The starting design was a 118-residue nanobody that lay against the β-strands of a bacterial cupin domain-containing protein, using all three CDR loops and part of its framework.

Starting nanobody: QVKLEESGGGLVQAGGSLRLSCAASGRTFGLLLVGWFRQTPGKERELVAAISLLKGTTHYADSVKGRFTISRDNAKSTVYLQMNSLKPEDTAVYYCAAVDVEPERLYWGPGTQVTVSS

Target: MGSSLERIISTGQTTPAGEWYDQDTDEWVILLQGEAEISYADGSTIKLGKGDYVFIPAHQKHRIEYTTSEPACLWLAVHVNKGNPERN

Backbone model:
């Protein structure tokens, strides 16, 4: 089971009301530019600025509450699988 | 490119300490984030600790908080995991992983075994 990286640009976009991200992989989410806020189903939140990161375990529902547009948010999402550490 | 190599694993009695090292070599200027993961046979790999190479911000799994400390030595391109008050349930293969921004890649080390005897 491998890992993958995804570059995301957001410019004020938020997760649509009533919707949640819920993914099968563990995820490091790093904010490279901008400011943002992520919230979780238990009501907790985390604010992110440039250079901040969060680790989101698989199936932990989350949503983007806030992203800046000037500057735009540049994200790096690292999807870390939960299986064998071999990466073939 | 980047190569990661763990060291410092071994056998230790419960209550003891070990210090793991994750040495990065190659083009390391783009590394953003280093984390330690661990895995036991038949179980899912779990994050143990992470440190931002940009801000120095640290994160710990609840199961190790207060016992483990992650730190960095930028001059040596090395990240450490100081593991104190070790318990048999800390027994696992420990892997370091690093996130690079240029190129955008995740690198893994080959892992080092930690065994805590009761």
């Amino acid at each position: 089971m491998g890992s993958s990286l995804e570059r995301i640009i957001s410019t004020g976009q938020t997760t649509p009301a009533g919707e949640w991200y819920d993914q099968d992989t563990d995820e490091w989410v790093i904010l490279l530019q901008g400011e943002a806020e992520i919230s979780y189903a238990d009501g907790s939140t985390i604010k992110l600025g440039k250079g901040d990161y969060v680790f989101i375990p698989a199936h932990q529902k989350h949503r983007i509450e806030y992203t800046t547009s000037e500057p735009a948010c540049l994200w790096l999402a690292v999807h870390v699988n939960k299986g064998n550490p071999e990466r073939n | 490119q980047v190569k990661l190599e763990e060291s410092g694993g071994g056998l230790v009695q419960a209550g003891g300490s070990l210090r793991l090292s994750c040495a990065a070599s190659g083009r390391t200027f783009g590394l953003l984030l280093v984390g330690w993961f661990r895995q036991t046979p038949g179980k899912e790999r779990e994050l143990v600790a992470a440190i931002s190479l940009l801000k120095g911000t640290t994160h710990y799994a609840d199961s190790v908080k207060g016992r483990f400390t992650i730190s960095r030595d930028n001059a040596k391109s090395t990240v450490y995991l100081q593991m104190n008050s070790l318990k048999p349930e800390d027994t696992a293969v420990y892997y370091c992983a690093a996130v690079d921004v240029e190129p955008e890649r995740l690198y893994w080390g080959p892992g080092t075994q930690v065994t805590v005897s009761s």

All structures here were modeled, so every effect on binding is a prediction rather than a measurement. Numbering runs sequentially along each chain, without an antibody scheme.

The binder's Leu33, Phe37, Leu47, Ala50 and Val99 gathered around target Trp28, in a hydrophobic patch that included Ile30, Tyr53 and Phe55. Binder Lys55 and Glu104 formed salt bridges with target Asp52 and Arg7, respectively. Each candidate carried substitutions in the best binder so far, called the reference, and was compared with it.

## Candidate 1: Leu32Arg + Ala50Arg

Binder Leu32 had only grazed the target, while Ala50 rested on target Trp28 and Tyr53. Computed binding went down sharply, and no reliable placement emerged. Burying a charge among aromatic rings was a plausible cause, though neither arginine was tested alone.

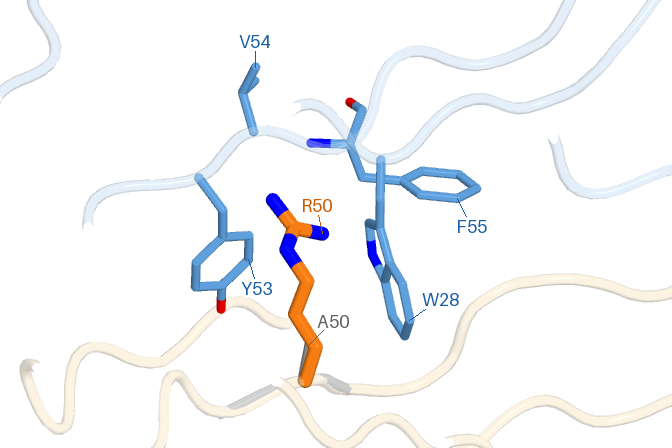
Ala50Arg overlaid on the earlier pose near target Trp28, Tyr53 and Phe55, with the old side chain gray, the new one orange and target residues blue. Throughout, dashed lines are the polar contacts of just the one model drawn; a bond that most other predictions lack is treated as absent in the text.

## Candidate 2: Ala50Leu

The same alanine, beside target Trp28 and Tyr53, became leucine. Predicted binding was about unchanged. Leucine reached target Phe55 but lost the backbone hydrogen bond to Tyr53, so gains and losses may have canceled.

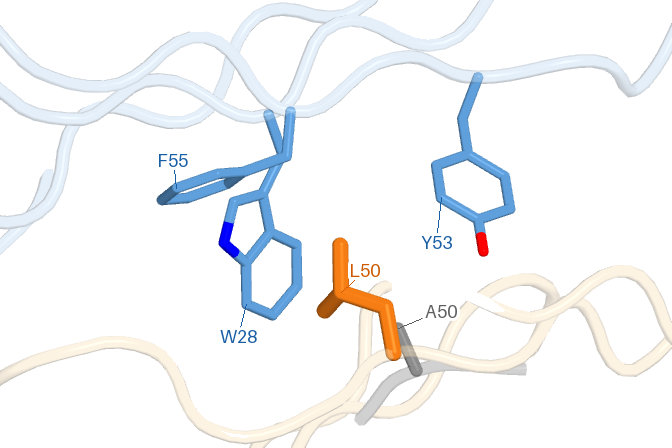
Ala50Leu with target Trp28, Tyr53 and Phe55.

## Candidate 3: Leu33Lys

In CDR1, Leu33 had nestled against target Trp28, Ile30 and Tyr53. Lysine made a far poorer predicted binder, with no dependable pose. These hydrophobic neighbors probably could not compensate for stripping water from its charge.

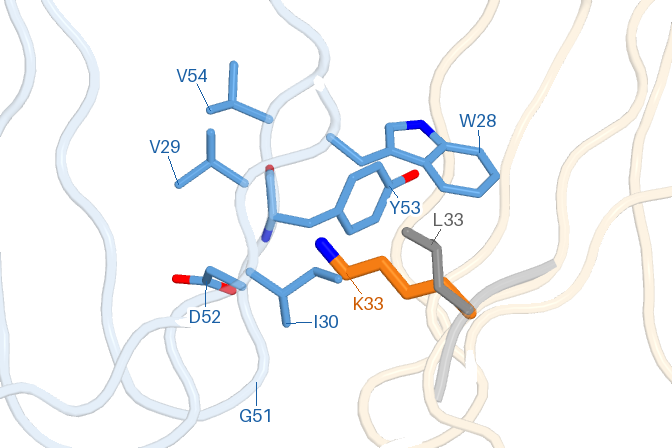
Leu33Lys overlaid on the earlier pose near target Trp28, Ile30 and Tyr53.

## Candidate 4: Leu33Tyr + Ala50Leu

Both original residues had touched target Trp28 and Tyr53. The pair came out far ahead in the prediction and became the reference.

Tyr33 kept the old contacts and reached target Gly51, hydrogen-bonding to its backbone. Leu50 added target Phe55, this time retaining the backbone bond to Tyr53. Since Ala50Leu alone had been neutral, the gain likely required tyrosine, alone or in cooperation with leucine. Its ring can cover a hydrophobic surface while its hydroxyl meets a polar partner.

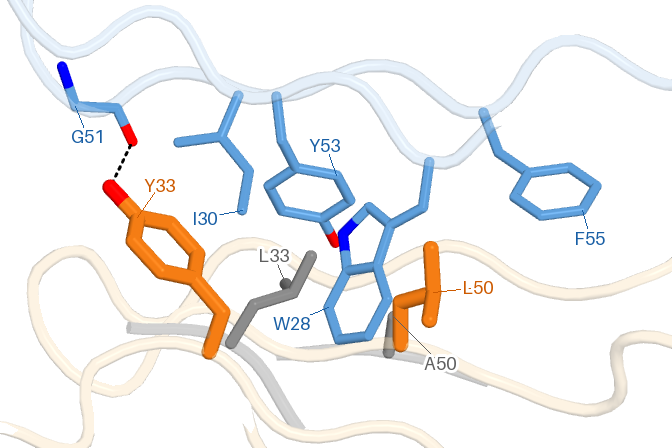
Leu33Tyr + Ala50Leu with target Trp28, Ile30, Gly51, Tyr53 and Phe55.

## Candidate 5: Asp100Glu + Glu104Lys

In CDR3, Asp100 had no lasting target contact, whereas Glu104 touched target Leu76 and paired with Arg7. Computed binding fell steeply, leaving the pose uncertain. Repulsion between lysine and that arginine was the likeliest explanation, although Asp100Glu may have contributed.

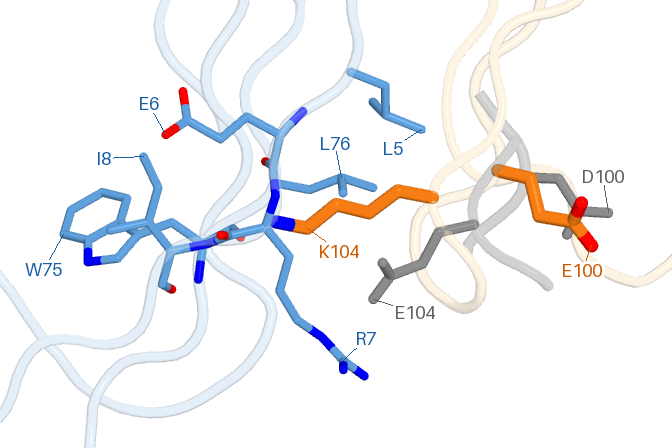
Asp100Glu + Glu104Lys overlaid on the earlier pose near target Leu5, Arg7 and Leu76.

## Candidate 6: Leu50Ile

In CDR2, Leu50 had lain against target Trp28, Tyr53 and Phe55. Its isomer came out about level in the prediction, and leucine stayed. Isoleucine made the same contacts, suggesting that the exact branching mattered little.

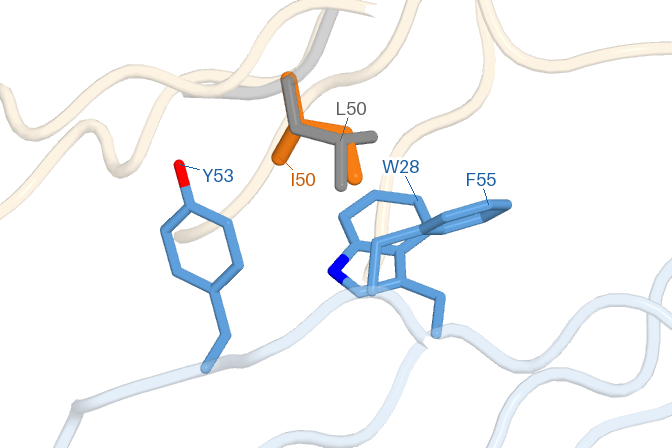
Leu50Ile with target Trp28, Tyr53 and Phe55.

## Candidate 7: Val34Tyr + Arg105Glu

Val34 in CDR1 had just brushed target Trp28, as Arg105 in CDR3 had target Leu5. This was a better predicted binder, and both substitutions were carried forward. The new residues stayed equally peripheral, so contacts explained neither the gain nor which substitution supplied it.

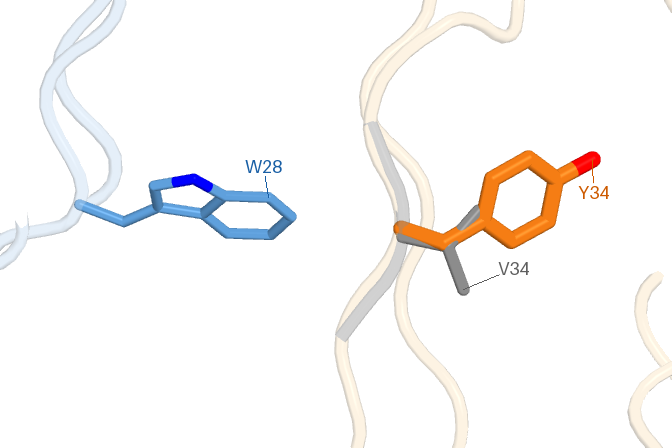
Val34Tyr with target Trp28.

## Candidate 8: Lys55Trp + Glu105Trp

Lys55 in CDR2 had paired with target Asp52 and hydrogen-bonded to the backbone of target Lys50; binder Glu105 hardly met the target. The candidate came out far behind in the prediction and could not be placed reliably. Losing lysine's charge probably hurt, though either bulky ring might also have fitted poorly.

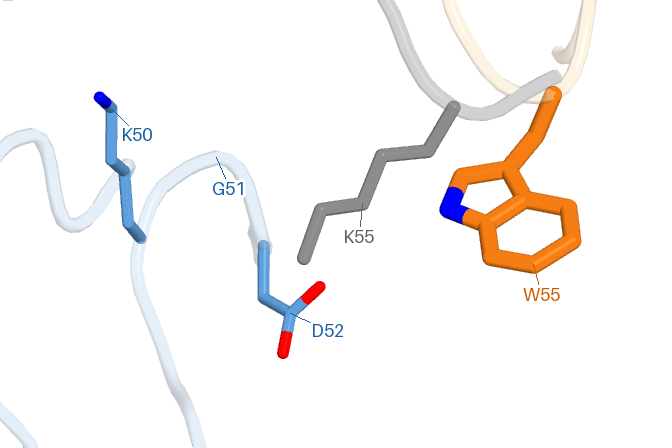
Lys55Trp with target Lys50, Gly51 and Asp52.

## Candidate 9: Lys55Arg + Glu104Ala

The old residues had formed the salt bridges to target Asp52 and Arg7. Computed binding dropped heavily, with no trustworthy pose. Arginine preserved a positive charge while alanine removed a negative one, which pointed toward Glu104Ala without isolating it.

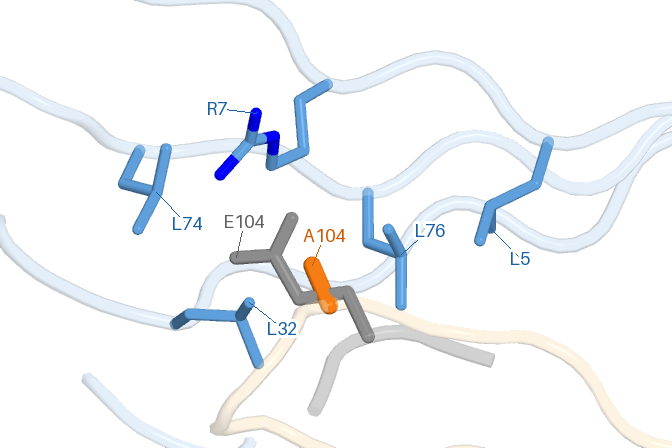
Glu104Ala with target Leu5, Arg7, Leu74 and Leu76.

## Candidate 10: Tyr33His + Ile51Leu

Binder Tyr33 had spanned the hydrophobic patch to target Gly51, while binder Ile51 skimmed target Tyr53. The result was a poorer predicted binder. Histidine kept the hydrophobic contacts but lost Gly51, perhaps for lack of reach. Binder Leu51 made no steady contact, and Leu50 lost its backbone bond to target Tyr53.

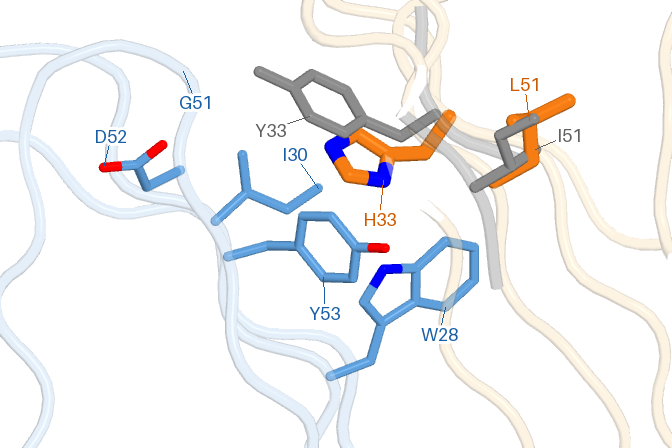
Tyr33His + Ile51Leu with target Trp28, Ile30, Gly51 and Tyr53.

## Candidate 11: Thr58Met

Thr58 in CDR2 had made only glancing contact with target Tyr53. Computed binding went up, making this the reference. Methionine was no more engaged, but its neighbor Thr57 now leaned on target Tyr53. The benefit may therefore have been indirect, through a small local adjustment.

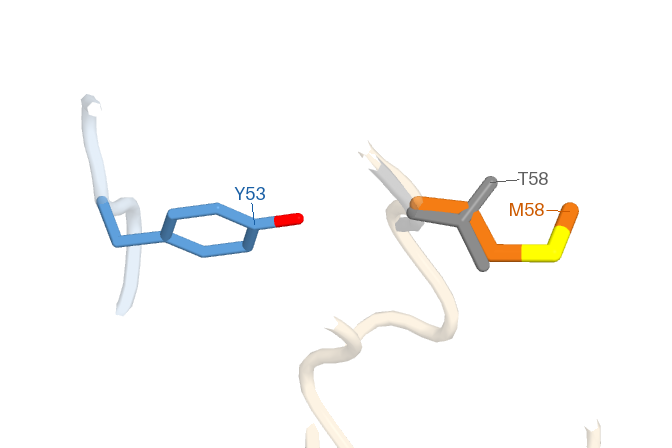
Thr58Met with target Tyr53.

## Candidate 12: Tyr33Leu + Glu104Val

Binder Tyr33 had supplied the hydrogen bond to target Gly51, and Glu104 the salt bridge to target Arg7. The pair finished far behind in the prediction, without a credible pose. Neither new side chain could form those polar links, so both losses may have counted.

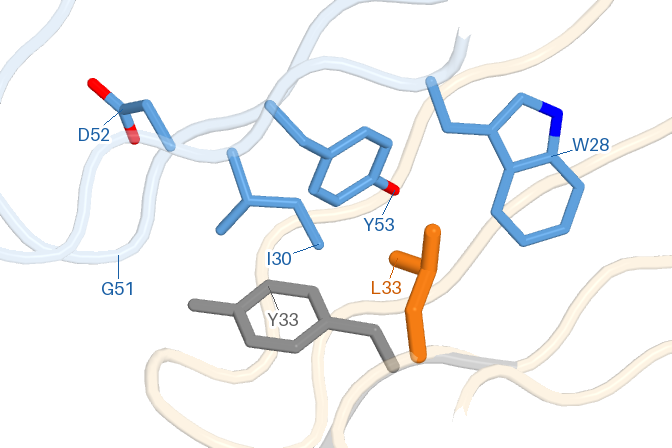
Tyr33Leu with target Trp28, Ile30, Gly51 and Tyr53.

## Candidate 13: Gly35Lys + Ile51Leu

Binder Gly35 and Ile51 had lightly touched target Trp28 and Tyr53, respectively. This was a much poorer predicted binder, and its placement was unresolved. Glycine has no side chain, so a long, charged replacement may have found no room beside the tryptophan.

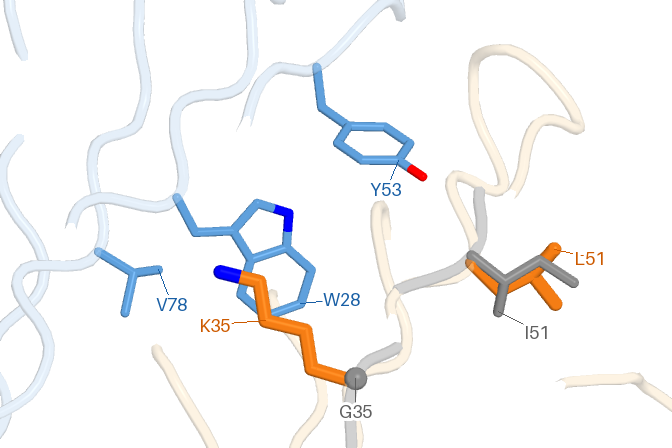
Gly35Lys + Ile51Leu overlaid on the earlier pose near target Trp28, Tyr53 and Val78.

## Candidate 14: Leu50Ala

Binder Leu50, which contacted target Trp28, Tyr53 and Phe55, reverted to alanine. Computed binding went down, and only the Tyr53 contacts survived at this position. The two residues had been interchangeable in the starting design, so the value of extra bulk apparently depended on later substitutions, possibly Leu33Tyr.

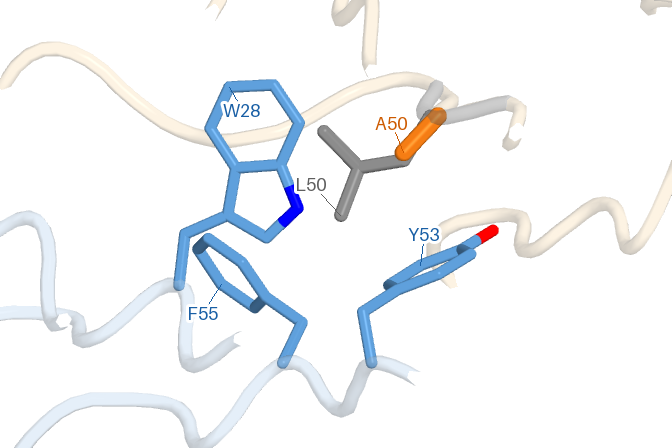
Leu50Ala with target Trp28, Tyr53 and Phe55.

## Candidate 15: Tyr33Ile + Tyr34Phe

Of these adjacent binder tyrosines, Tyr33 had bonded to target Gly51 and Tyr34 had scarcely reached target Trp28. The candidate came out far behind in the prediction. Ile33 retained the hydrophobic contacts but not Gly51, and Phe34 had no persistent partner. The missing ring and hydrogen bond at position 33 seemed the likelier cause.

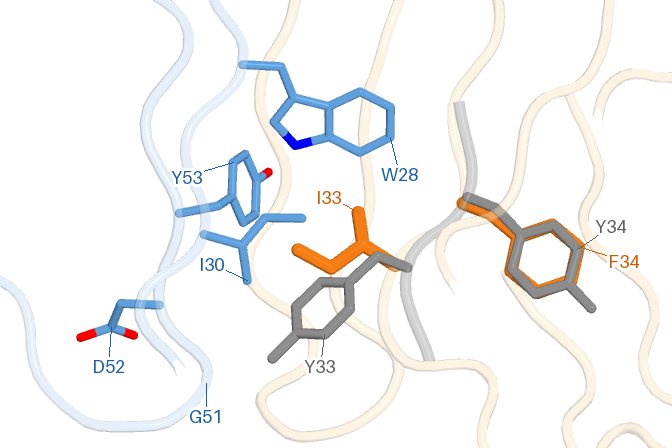
Tyr33Ile + Tyr34Phe with target Trp28, Ile30, Gly51 and Tyr53.

## Candidate 16: Val101Glu

Val101 in CDR3 had rested against target Leu32. Computed binding fell sharply. Glutamate still touched that leucine, but presumably paid a price for holding a charge against a nonpolar surface: a contact can persist without being favorable.

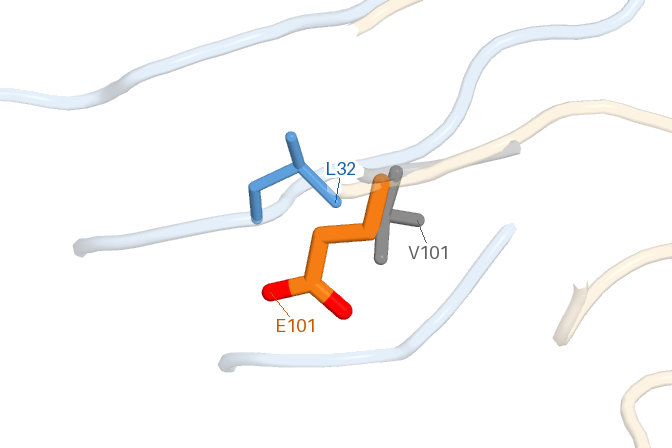
Val101Glu with target Leu32.

## Candidate 17: Tyr33Leu + Ser52Asn

Binder Tyr33 and Ser52 had both met target Tyr53, with the former also bonding to target Gly51. The pair made a far poorer predicted binder with no settled pose. This fitted the other losses on replacing Tyr33, although asparagine's share remained unknown.

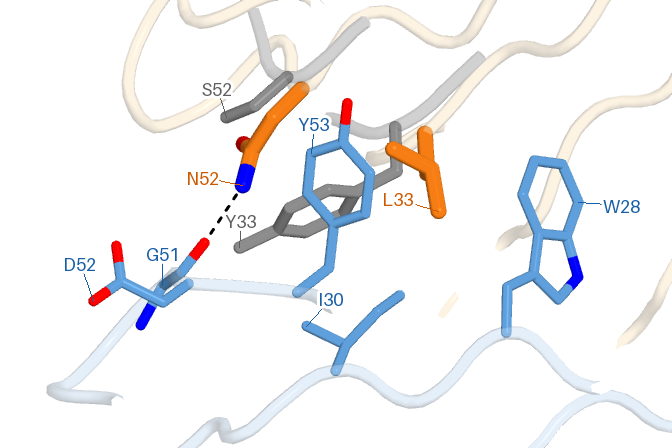
Tyr33Leu + Ser52Asn with target Trp28, Ile30, Gly51 and Tyr53.

## Candidate 18: Tyr34Arg + Leu54Pro

Binder Tyr34 and Leu54 had sat at the fringes of target Trp28 and Gly51, respectively. Computed binding held roughly steady, and the reference stayed. Arg34 remained marginal and Pro54 made no regular contact, which may explain why such drastic substitutions were tolerated.

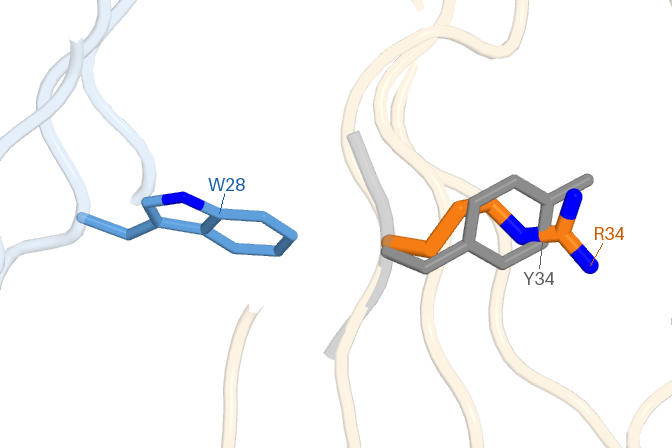
Tyr34Arg with target Trp28.

## Candidate 19: Lys55Arg

Binder Lys55 had lain along target Gly51 and Asp52 while making its salt bridge and hydrogen bond. Arginine came out behind in the prediction. It kept both polar links but lost the close packing, and binder Thr57 no longer leaned on target Tyr53. Shape seemed to matter alongside charge.

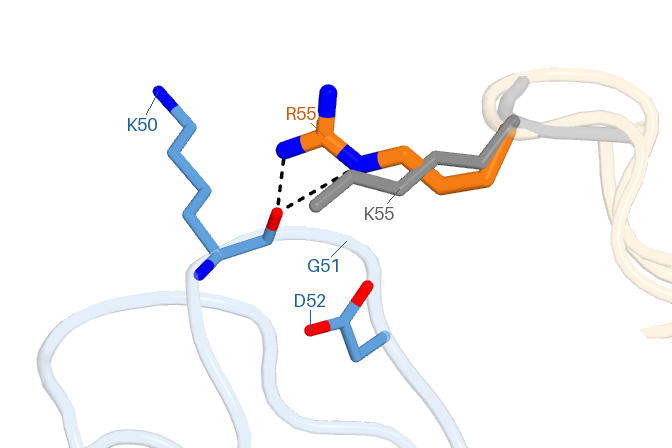
Lys55Arg with target Lys50, Gly51 and Asp52.

## What the predictions favored

Candidate 11 was best overall and a far better predicted binder than the start, carrying Leu33Tyr + Val34Tyr + Ala50Leu + Thr58Met + Arg105Glu.

Final nanobody: QVKLEESGGGLVQAGGSLRLSCAASGRTFGLLYYGWFRQTPGKERELVALISLLKGTMHYADSVKGRFTISRDNAKSTVYLQMNSLKPEDTAVYYCAAVDVEPEELYWGPGTQVTVSS

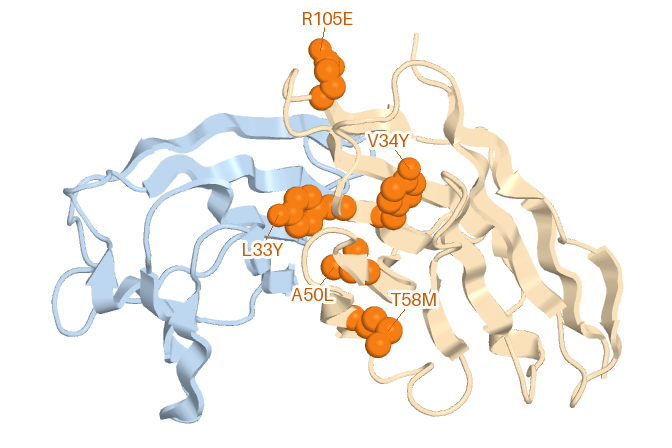
The final complex, with the target pale blue, the binder pale orange and side chains that differ from the start as orange spheres.

The predictions favored a binder that covered target Trp28, Ile30, Tyr53 and Phe55 with uncharged side chains. That meant tyrosine at binder position 33, able to reach the backbone of target Gly51, and leucine or isoleucine at 50. Around this center, they favored binder Lys55 opposite target Asp52, Glu104 opposite target Arg7, and nonpolar Val101 against target Leu32. Binder Met58 and the Tyr34 and Glu105 pair helped for less certain reasons.

The changes to avoid were new charges against the hydrophobic surfaces, smaller residues at binder positions 33 or 50, and disruption of either salt bridge. At position 55, even another positive residue lowered computed binding.